# Notebook: a minibinder on the strand face of CheW

Target, chemotaxis protein CheW from Cyanophyceae (possibly one domain of it): MIASEGFDPIEETEKLQHATDGNAVQFLLFGQGESQFAIDLMSVREVLFLRQQSICAVPNTLPYLIGLTNLRGEILAVADFGRFMGAEPVDPDSPQSRILVVEVPNGNNNALSNVRMGLALSRVYGVISVNRDRIVSSIDVSEEVAPFLRGLYDLNGSLVMILDIEALAQSERW
Starting binder, 79 residues: SLEELLERFSREIQEVVKQFIAKQIRKMSDEELEELFYKLFKNYVKEITGSDVEFSEEEERLIREAIRELIEVVREMLQ

The predicted pose of the binder on its target:
Amino acid sequence: MIASEGFDPIEETEKLQHATDGNAVQFLLFGQGESQFAIDLMSVREVLFLRQQSICAVPNTLPYLIGLTNLRGEILAVADFGRFMGAEPVDPDSPQSRILVVEVPNGNNNALSNVRMGLALSRVYGVISVNRDRIVSSIDVSEEVAPFLRGLYDLNGSLVMILDIEALAQSERW
Amino acid sequence: SLEELLERFSREIQEVVKQFIAKQIRKMSDEELEELFYKLFKNYVKEITGSDVEFSEEEERLIREAIRELIEVVREMLQ
């Protein structure tokens, strides 16, 4: 088809890729156990050292609820991300352990405020740029993990699990 | 003032209970919950003031009375 001299299918594909790449989304890359995860950086408000936070345990709590902490006059629930995902628990004494303070829209009601919580995890690696078109289906992941993933992402040969933080925060497991 | 701190604490507790700990609260006795909230309130004041806080006997009584009222509010919210 030579309907237009100015039309080039390869060039038009590259333009769309450039526009998509210009809108690539920044994600925070973190580790838990032997696995790598990423979360949309816009959902992360701050990163804290776990061992520096005073966390008040809740008696008879869920295995993945570490407790409650105060952050500048806000009371936040802090969850063990490893236990929530059915994996190795976070080591509270490791200097690498962090709490991600996350904030997501409250999608299941007409609440006036977003949902805020802390996710305790083993280590933070840094920020990566994620092309959303390259996130693929999370086939062959466990039932404990799958509901909380947007998909999988190949980061230079390493497999990264892209979190669905809204699904995690609004889970019926709380 | 102590009353202002208790009011702010009450609002924060109600929010976290709605979102994350309702199931645990339902399993706890009022006595257990009073001790949890009192411990949390001491940490709350410590974080705001920057130092460990010792409450007088009269202050502790006032705090625990406010916490018992908060427990009633929480129980009604979760019914």

CheW is an adaptor that links bacterial chemoreceptors to the kinase CheA. The site on it is mostly strand: Leu68 to Ala77 on one side and Val115 to Met117 on another, edged by a loop from Ser54 to Leu65 and by the chain end at Trp174. Much of it is greasy (Leu68, Ile75, Ala77, Val115, Met117), with polar or charged spots at Asn70, Arg72 and Glu74.

The starting binder covers this surface with two helices. From helix 1, Val16, Phe20 and Ile21 lie on the greasy strands, Glu12 hydrogen-bonds to the backbone of target Ile75 despite having Glu74 close by, Lys23 reaches the chain end, and Gln24 meets the loop. From helix 2, Lys39 and Leu40 lie against Cys56, while Tyr44 and Glu47 reach Asn70.

Structures and outcomes alike come from computation, and no experiment has yet checked any of them. Each variant is compared with the working design, meaning the best one so far.

## Helix 2 along Cys56 and Asn70

The first variant carries four replacements: glutamate 15 to tyrosine, leucine 36 to isoleucine, asparagine 43 to methionine and glutamate 47 to leucine. The interaction made by this variant is predicted to lose strength against the working design, which stays as it was. Tyr15 gains a hydrogen bond to the backbone of target Arg116, Ile36 settles on Pro59, Met43 covers Ser54, Ile55 and Cys56, and Leu47 stays on Asn70. Meanwhile helix 1 loses contacts from Val16 to Ala77, Ile21 to Leu68 and Lys23 to Trp174. The new contacts on helix 2 may come at the expense of helix 1, but the four replacements cannot be separated.

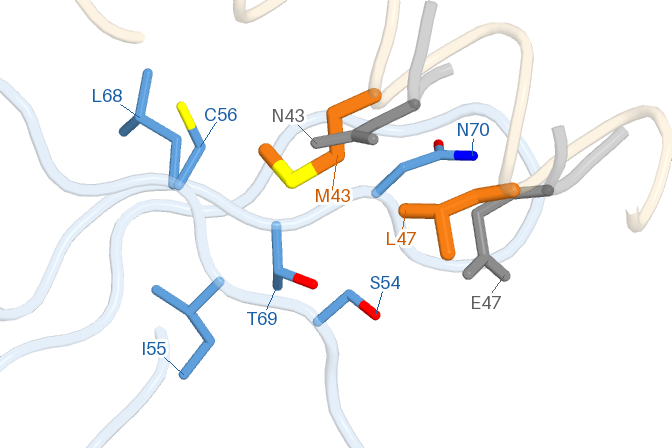
Close-up of asparagine 43 to methionine and glutamate 47 to leucine near target Ser54, Cys56 and Asn70, with the old side chains gray, the new ones orange and the target's residues blue. Here and below, any dashes link polar atoms that lie close in one sampled model; the text follows the consensus of the predictions, so the two can differ.

The next variant has one replacement, lysine 39 to proline, on helix 2. Its affinity for the target is predicted to rise relative to the working design, and proline 39 is carried forward. Lys39 rests on Cys56; Pro39 has no lasting contact with the target. The contacts therefore do not explain the gain, and proline within a helix is usually a risk. One possibility is that a charged side chain gains little beside Cys56.

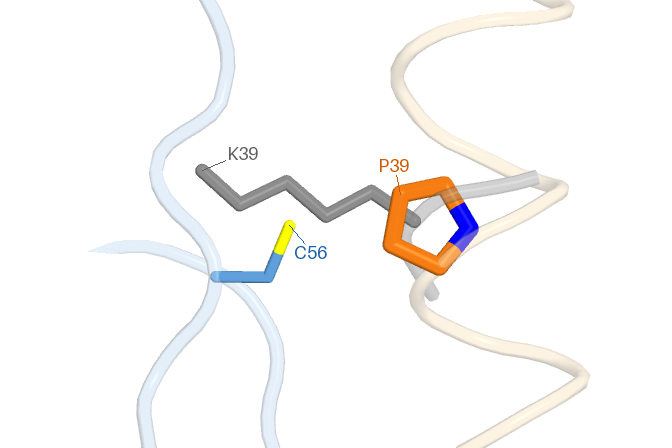
Close-up of lysine 39 to proline beside target Cys56.

## Helix 1 from the loop to Ile75

Glutamine 24 to leucine is a single replacement where helix 1 faces the loop. Carrying it, the binder is predicted to bind worse than the working design, so glutamine stays. Gln24 lies against Thr61, whereas Leu24 shifts to Val58 and Leu62. Phe20, Ile13 and Leu36 each pick up a contact, but Val16 loses Leu68. Leucine suits the greasy part of the loop, so the cost may lie in losing a polar group beside the polar Thr61.

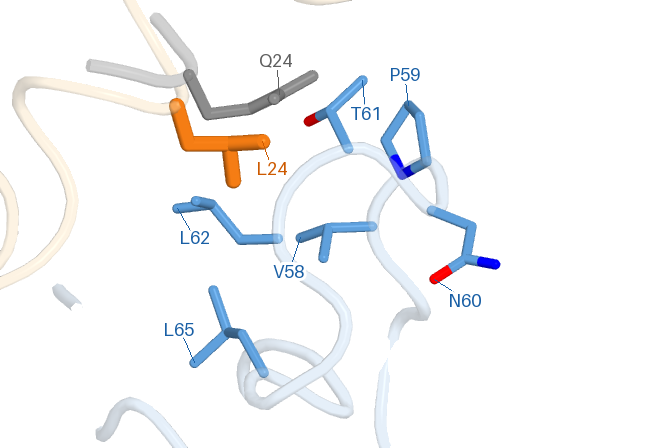
Close-up of glutamine 24 to leucine near target Val58, Thr61 and Leu62.

Four replacements come together next: glutamate 12 to lysine, glutamine 24 to isoleucine, leucine 40 to isoleucine and tyrosine 44 to methionine. Here the set is predicted to lower binding by a large margin, and none of it is kept. Glu12's contacts with Glu74 and Ile75 give way to Lys12 on Gly73, with a hydrogen bond to that glycine's backbone. Ile24 moves to Leu62 and Leu65, Ile40 holds Cys56 and Leu68, and Met44 only grazes Asn70 where Tyr44 covered Gly73 and Ile75. Val16 also gives up Leu68 and Ala77. A lysine near Glu74 should be favorable by charge alone, so the loss probably arises from the weakened packing, though no single replacement can be blamed.

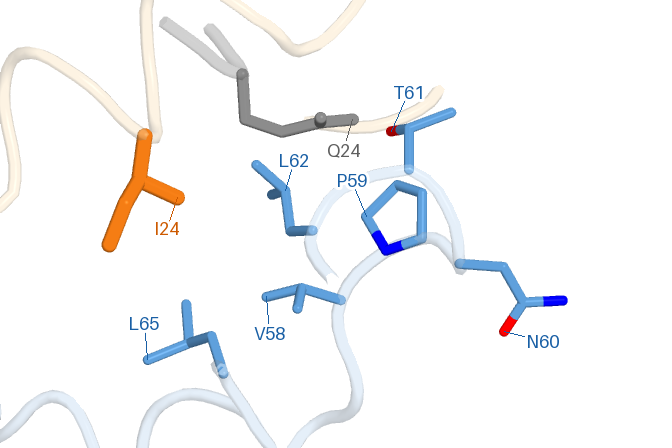
Close-up of glutamine 24 to isoleucine near target Thr61, Leu62 and Leu65.

Glutamate 15 to arginine is tried alone, one turn from Glu12. Binding strength for this variant seems, by prediction, level with the working design, which is left unchanged. Glu15 has no lasting contact with the target, while Arg15 makes a hydrogen bond to the backbone of Ile75. That bond seems to add little, perhaps because a long, charged side chain gives up water to form it.

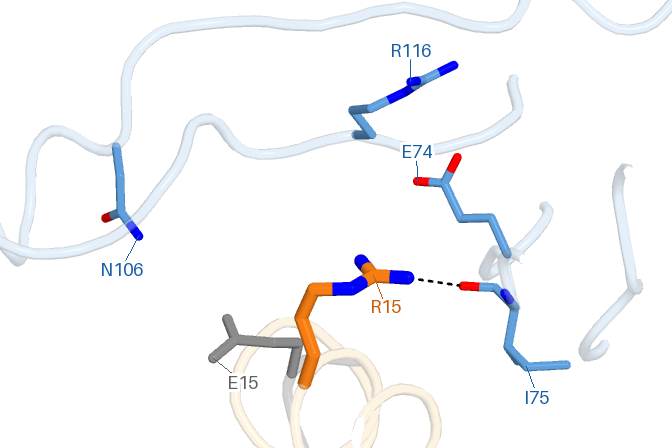
Close-up of glutamate 15 to arginine near target Glu74, Ile75 and Arg116.

The next pair is phenylalanine 20 to tyrosine and tyrosine 44 to threonine. The interaction made by this variant is predicted to lose strength against the working design, and neither replacement is adopted. Tyr20 keeps all of Phe20's contacts (Ala77, Val115, Met117, Trp174) and adds Arg116, including a hydrogen bond to its backbone. Thr44 touches Asn70 but no longer Gly73 or Ile75, and Val16 trades Leu68 for Ile75. The smaller Thr44 may cover too little, or the hydroxyl on Tyr20 may sit poorly among greasy neighbors; the pair leaves this open.

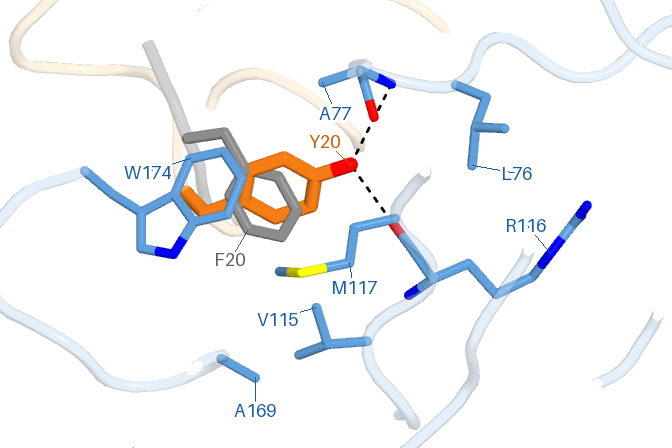
Close-up of phenylalanine 20 to tyrosine near target Ala77, Val115, Arg116 and Trp174.

## Leu36 and the start of helix 1

Leucine 36 to arginine is a lone replacement on helix 2, facing the loop. Its affinity for the target is predicted to fall far below that of the working design, so leucine remains. Leu36 lies on Val58. Arg36 leaves it for Pro59 and hydrogen-bonds to the backbone of Ala57. The new bond evidently does not make up for placing a charge where a greasy side chain met a greasy neighbor.

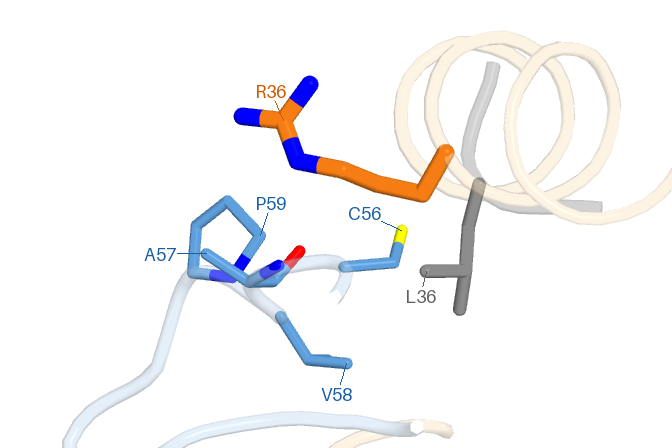
Close-up of leucine 36 to arginine near target Ala57, Val58 and Pro59.

Another set of four spans both helices: phenylalanine 9 to glutamate, isoleucine 13 to glutamate, glutamine 19 to arginine and glutamate 47 to lysine. Carrying them, the binder is predicted to bind far worse than the working design, which is retained. Beforehand, Phe9 and Ile13 lightly touch Ile75, Gln19 lies on Val115 and Glu47 on Asn70. Afterwards the model cannot place the binder reliably, so there are no new contacts to read. Two added acids near Ile75 and its acidic neighbor Glu74 could well be unfavorable, but the shares of the four stay unknown.

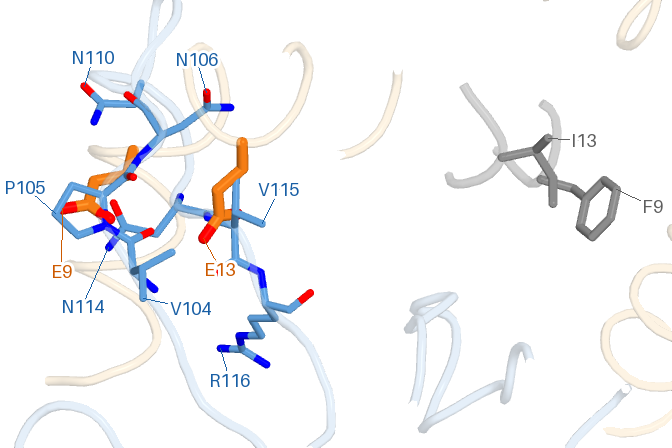
Close-up of isoleucine 13 to glutamate and phenylalanine 9 to glutamate, with the variant laid onto the earlier design's pose, near target Asn110, Val115 and Arg116.

## Phe20 between the strands and Trp174

Phenylalanine 20 to histidine is paired with glutamate 47 to leucine. Here the pair is predicted to lower binding, and the working design stands. His20 keeps Phe20's four contacts and adds a hydrogen bond to the backbone of Arg116; Leu47 stays on Asn70, and Ile13 and Val16 both gain Ile75. By contacts alone nothing is lost. The likely cost is polarity, either a more polar ring among greasy residues or a greasy side chain on a polar asparagine.

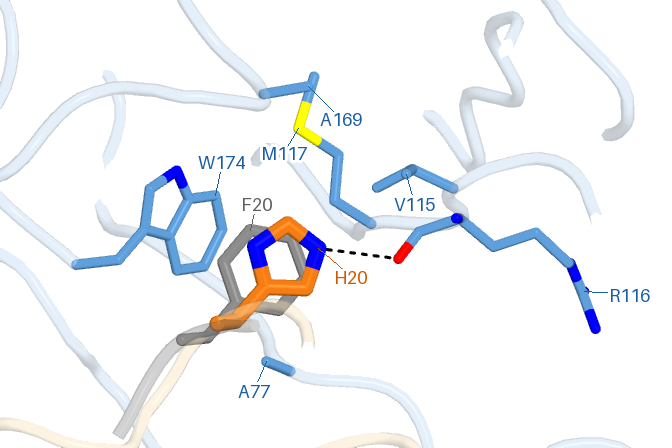
Close-up of phenylalanine 20 to histidine near target Ala77, Val115, Arg116 and Trp174.

Histidine 20 returns in a set of four, with glutamine 24 to lysine, tyrosine 44 to glutamine and glutamate 69 to arginine. Binding strength for this variant seems, by prediction, far lower than for the working design, and nothing is carried over. His20 now misses Ala77 and Met117, though it gains Ala169 and a bond to the backbone of Arg116. Lys24 leaves Thr61 for Leu65 and the chain end, bonding to the backbones of Arg173 and Trp174, while Lys23 loses its bond to Glu172. Gln44 keeps Gly73 but not Ile75, and residue 69 has no lasting contact before or after. New hydrogen bonds seem a poor exchange for greasy contact, although the set cannot be divided.

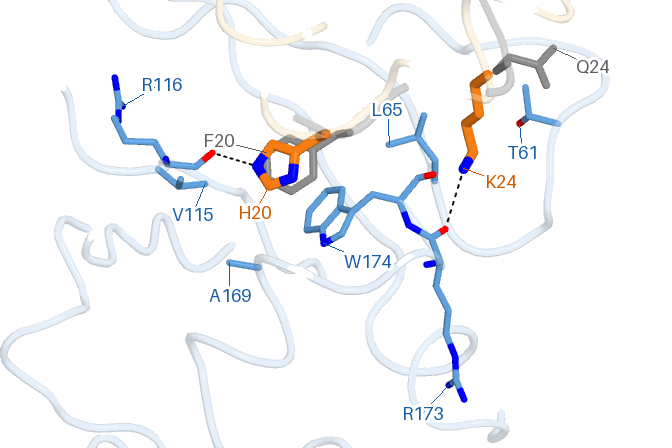
Close-up of phenylalanine 20 to histidine and glutamine 24 to lysine near target Leu65, Val115, Arg173 and Trp174.

Phenylalanine 20 to alanine tests the position alone. The interaction made by this variant is predicted to lose strength against the working design, and phenylalanine is kept. Ala20 touches only Trp174, having lost Ala77, Val115 and Met117. Gln19 gains a hydrogen bond to the backbone of Asn114, and Gln24 reaches Leu65. Small size is the simplest explanation: alanine cannot fill the space of an aromatic ring.

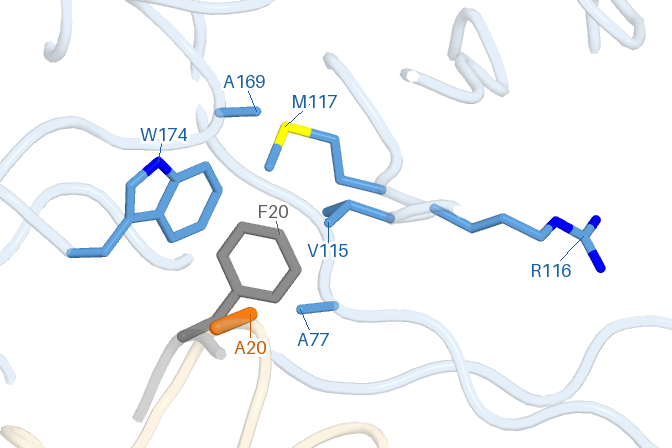
Close-up of phenylalanine 20 to alanine near target Ala77, Val115, Met117 and Trp174.

## Both helices around Asn70 and Glu74

Asparagine 43 to leucine is a single replacement on helix 2. Its affinity for the target is predicted to fall relative to the working design, which keeps asparagine. Asn43 only brushes Asn70, while Leu43 lies on both Ser54 and Asn70, and Met28, Leu36 and Leu40 each gain a contact. More contact thus accompanies weaker predicted binding, perhaps because the leucine faces polar partners.

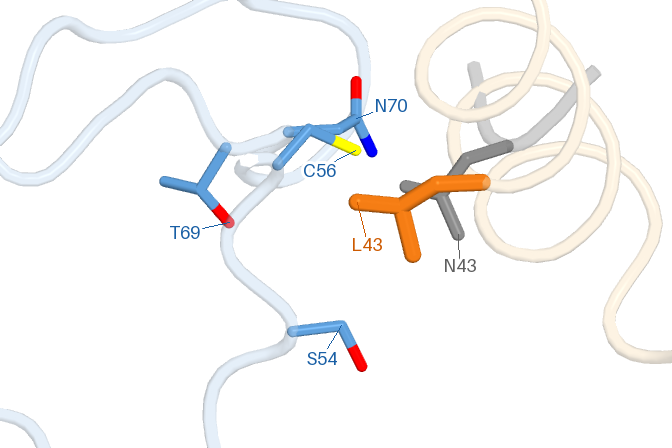
Close-up of asparagine 43 to leucine near target Ser54, Cys56 and Asn70.

Four replacements follow: isoleucine 21 to tyrosine, leucine 36 to glycine, leucine 40 to histidine and glutamate 47 to threonine. Carrying them, the binder is predicted to bind worse than the working design, so all four are dropped. Tyr21 keeps Leu65 and Leu68, adds Val58 and Thr61, and bonds to the backbone of Gly67. His40 holds Cys56 and Leu68 and bonds to the backbone of Ala57; Thr47 stays on Asn70. Gly36, with no side chain to offer, loses Val58. That gap is a plausible cause, but not an isolated one.

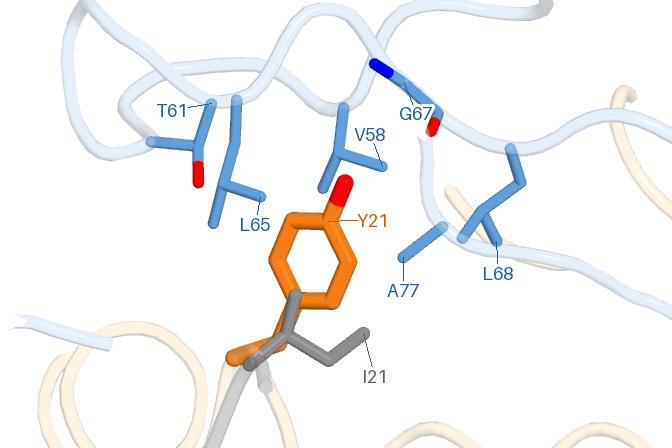
Close-up of isoleucine 21 to tyrosine near target Val58, Thr61, Leu65 and Gly67.

The next set is glutamate 12 to leucine, isoleucine 21 to valine, leucine 40 to threonine and glutamate 47 to lysine. Here the four are predicted to lower binding greatly, and the working design is untouched. Before the change, Glu12 holds the backbone of Ile75, Ile21 lies on Leu65 and Leu68, Leu40 on Cys56 and Leu68, and Glu47 on Asn70. Afterwards no dependable placement emerges. Leu12 cannot make Glu12's side-chain hydrogen bond, which may contribute, but the contacts cannot apportion the loss.

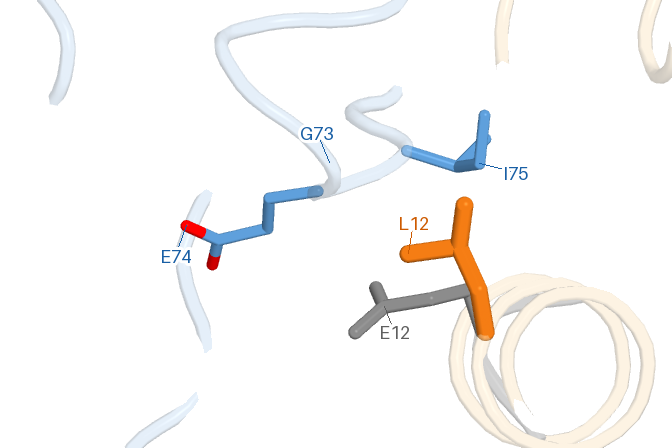
Close-up of glutamate 12 to leucine, with the variant laid onto the earlier design's pose, near target Gly73, Glu74 and Ile75.

Glutamate 15 to lysine is combined with glutamate 47 to aspartate. Binding strength for this variant seems, by prediction, higher than for the working design, and both replacements are carried forward. Lys15 lightly touches Glu74, where Glu15 had no lasting contact. Asp47 stays on Asn70, as Glu47 did, and adds a hydrogen bond to the backbone of Arg72. Opposite charges at Glu74 and the new bond at Arg72 could each help; the pair does not show which matters.

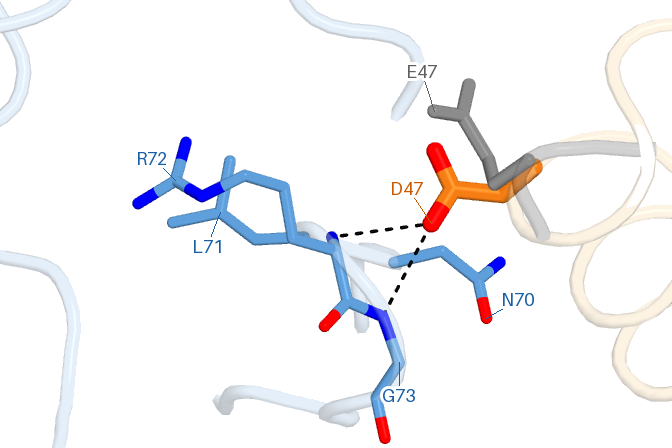
Close-up of glutamate 47 to aspartate near target Asn70, Arg72 and Gly73.

## The binder's outer turn and the Gly73 edge

Leucine 5 to tyrosine sits near the start of helix 1. The interaction made by this variant is predicted to keep the strength of the working design, which remains in place. Neither side chain has a lasting contact with the target, so a level result is what the contacts would suggest.

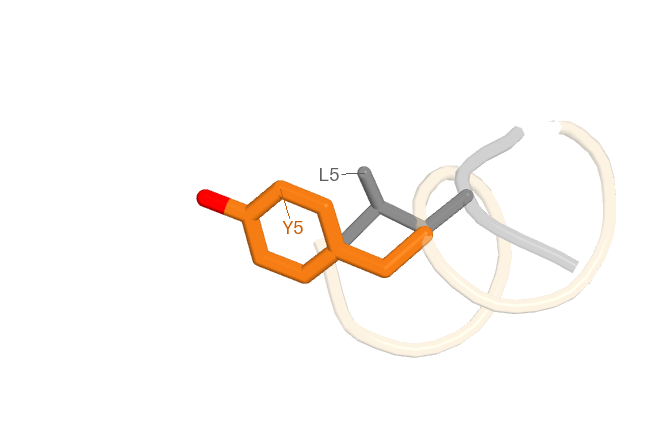
Close-up of leucine 5 to tyrosine, with no target residue close enough to be drawn.

Another four arrive together: isoleucine 13 to valine, glutamine 19 to asparagine, serine 29 to threonine and tyrosine 44 to histidine. Affinity for the target is predicted to rise relative to the working design, and all four are carried forward. Val13 grazes Ile75 just as Ile13 did. Asn19 lightly touches Asn106, Val115 and Trp174, where Gln19 lay on Val115 alone, and residue 29 stays clear of the target. His44 keeps Gly73 but gives up Asn70, Ile75 and a hydrogen bond, while Leu36 gains Cys56 and Leu68. The fuller greasy contact of Leu36 may help, but the contacts do not settle the matter.

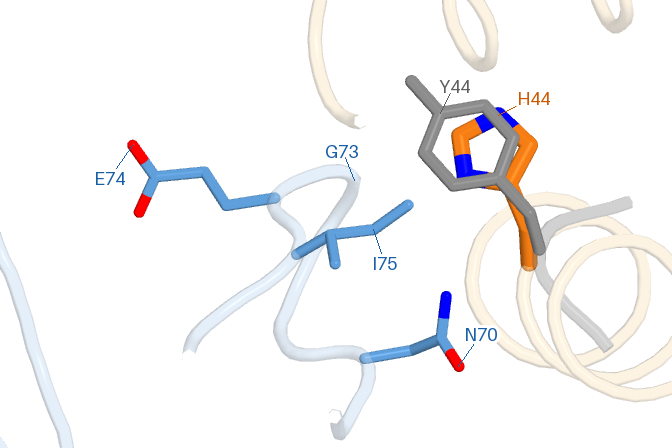
Close-up of tyrosine 44 to histidine near target Asn70, Gly73 and Ile75.

This last working design is the overall best, and its binding is predicted to be far stronger than the starting binder's: SLEELLERFSREVQKVVKNFIAKQIRKMTDEELEELFYPLFKNHVKDITGSDVEFSEEEERLIREAIRELIEVVREMLQ

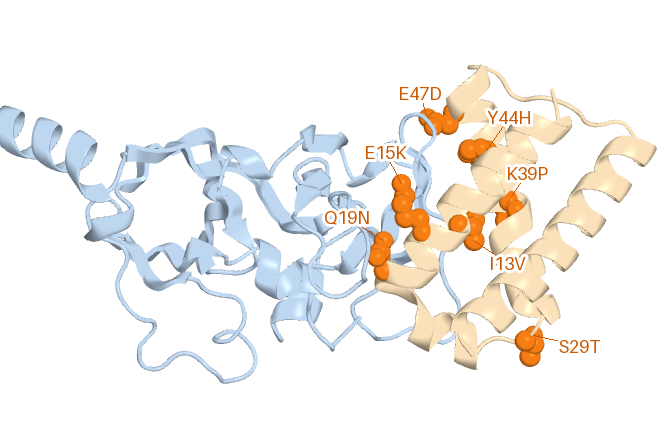
The whole final complex, with the target pale blue, the binder pale orange and the side chains that differ from the start shown as orange spheres.

## What this target wants from a binder

The predictions favor a greasy core with a few well-placed polar contacts around it. Position 20 wants a large, nonpolar aromatic side chain against Ala77, Val115, Met117 and Trp174. Alanine alone weakens predicted binding, and tyrosine and histidine appear only in weaker sets. Position 36 wants leucine near Val58; arginine alone is strongly unfavorable, and isoleucine and glycine occur only in losing sets. Val16, Ile21 and Leu40 extend this core. Val16 is never varied, and changes at 21 and 40 are never tested alone.

Around the core, polarity matters. Position 24 favors glutamine over leucine, and position 43 favors asparagine over leucine, even though both leucines touch the target. Glu12 looks worth keeping for its bond to the backbone of Ile75, though lysine and leucine there are tried only in company. An acid suits position 47, with aspartate part of a gain, while leucine, threonine and lysine appear only in losing sets. Lys23, also never varied, reaches the chain end in the final design.

Some positions are more tolerant. Arginine at 15 is neutral and lysine there belongs to a favorable pair; tyrosine at 5 changes little. Proline at 39 helps by itself, for reasons the contacts do not show. Histidine at 44 belongs to a favorable set, so its own share is uncertain.

What to avoid, on these predictions, is a charge at position 36, a small side chain at 20, and greasy side chains at 24 or 43 chosen merely to add contact. An extra hydrogen bond or a wider footprint is not, by itself, a sign of stronger predicted binding here.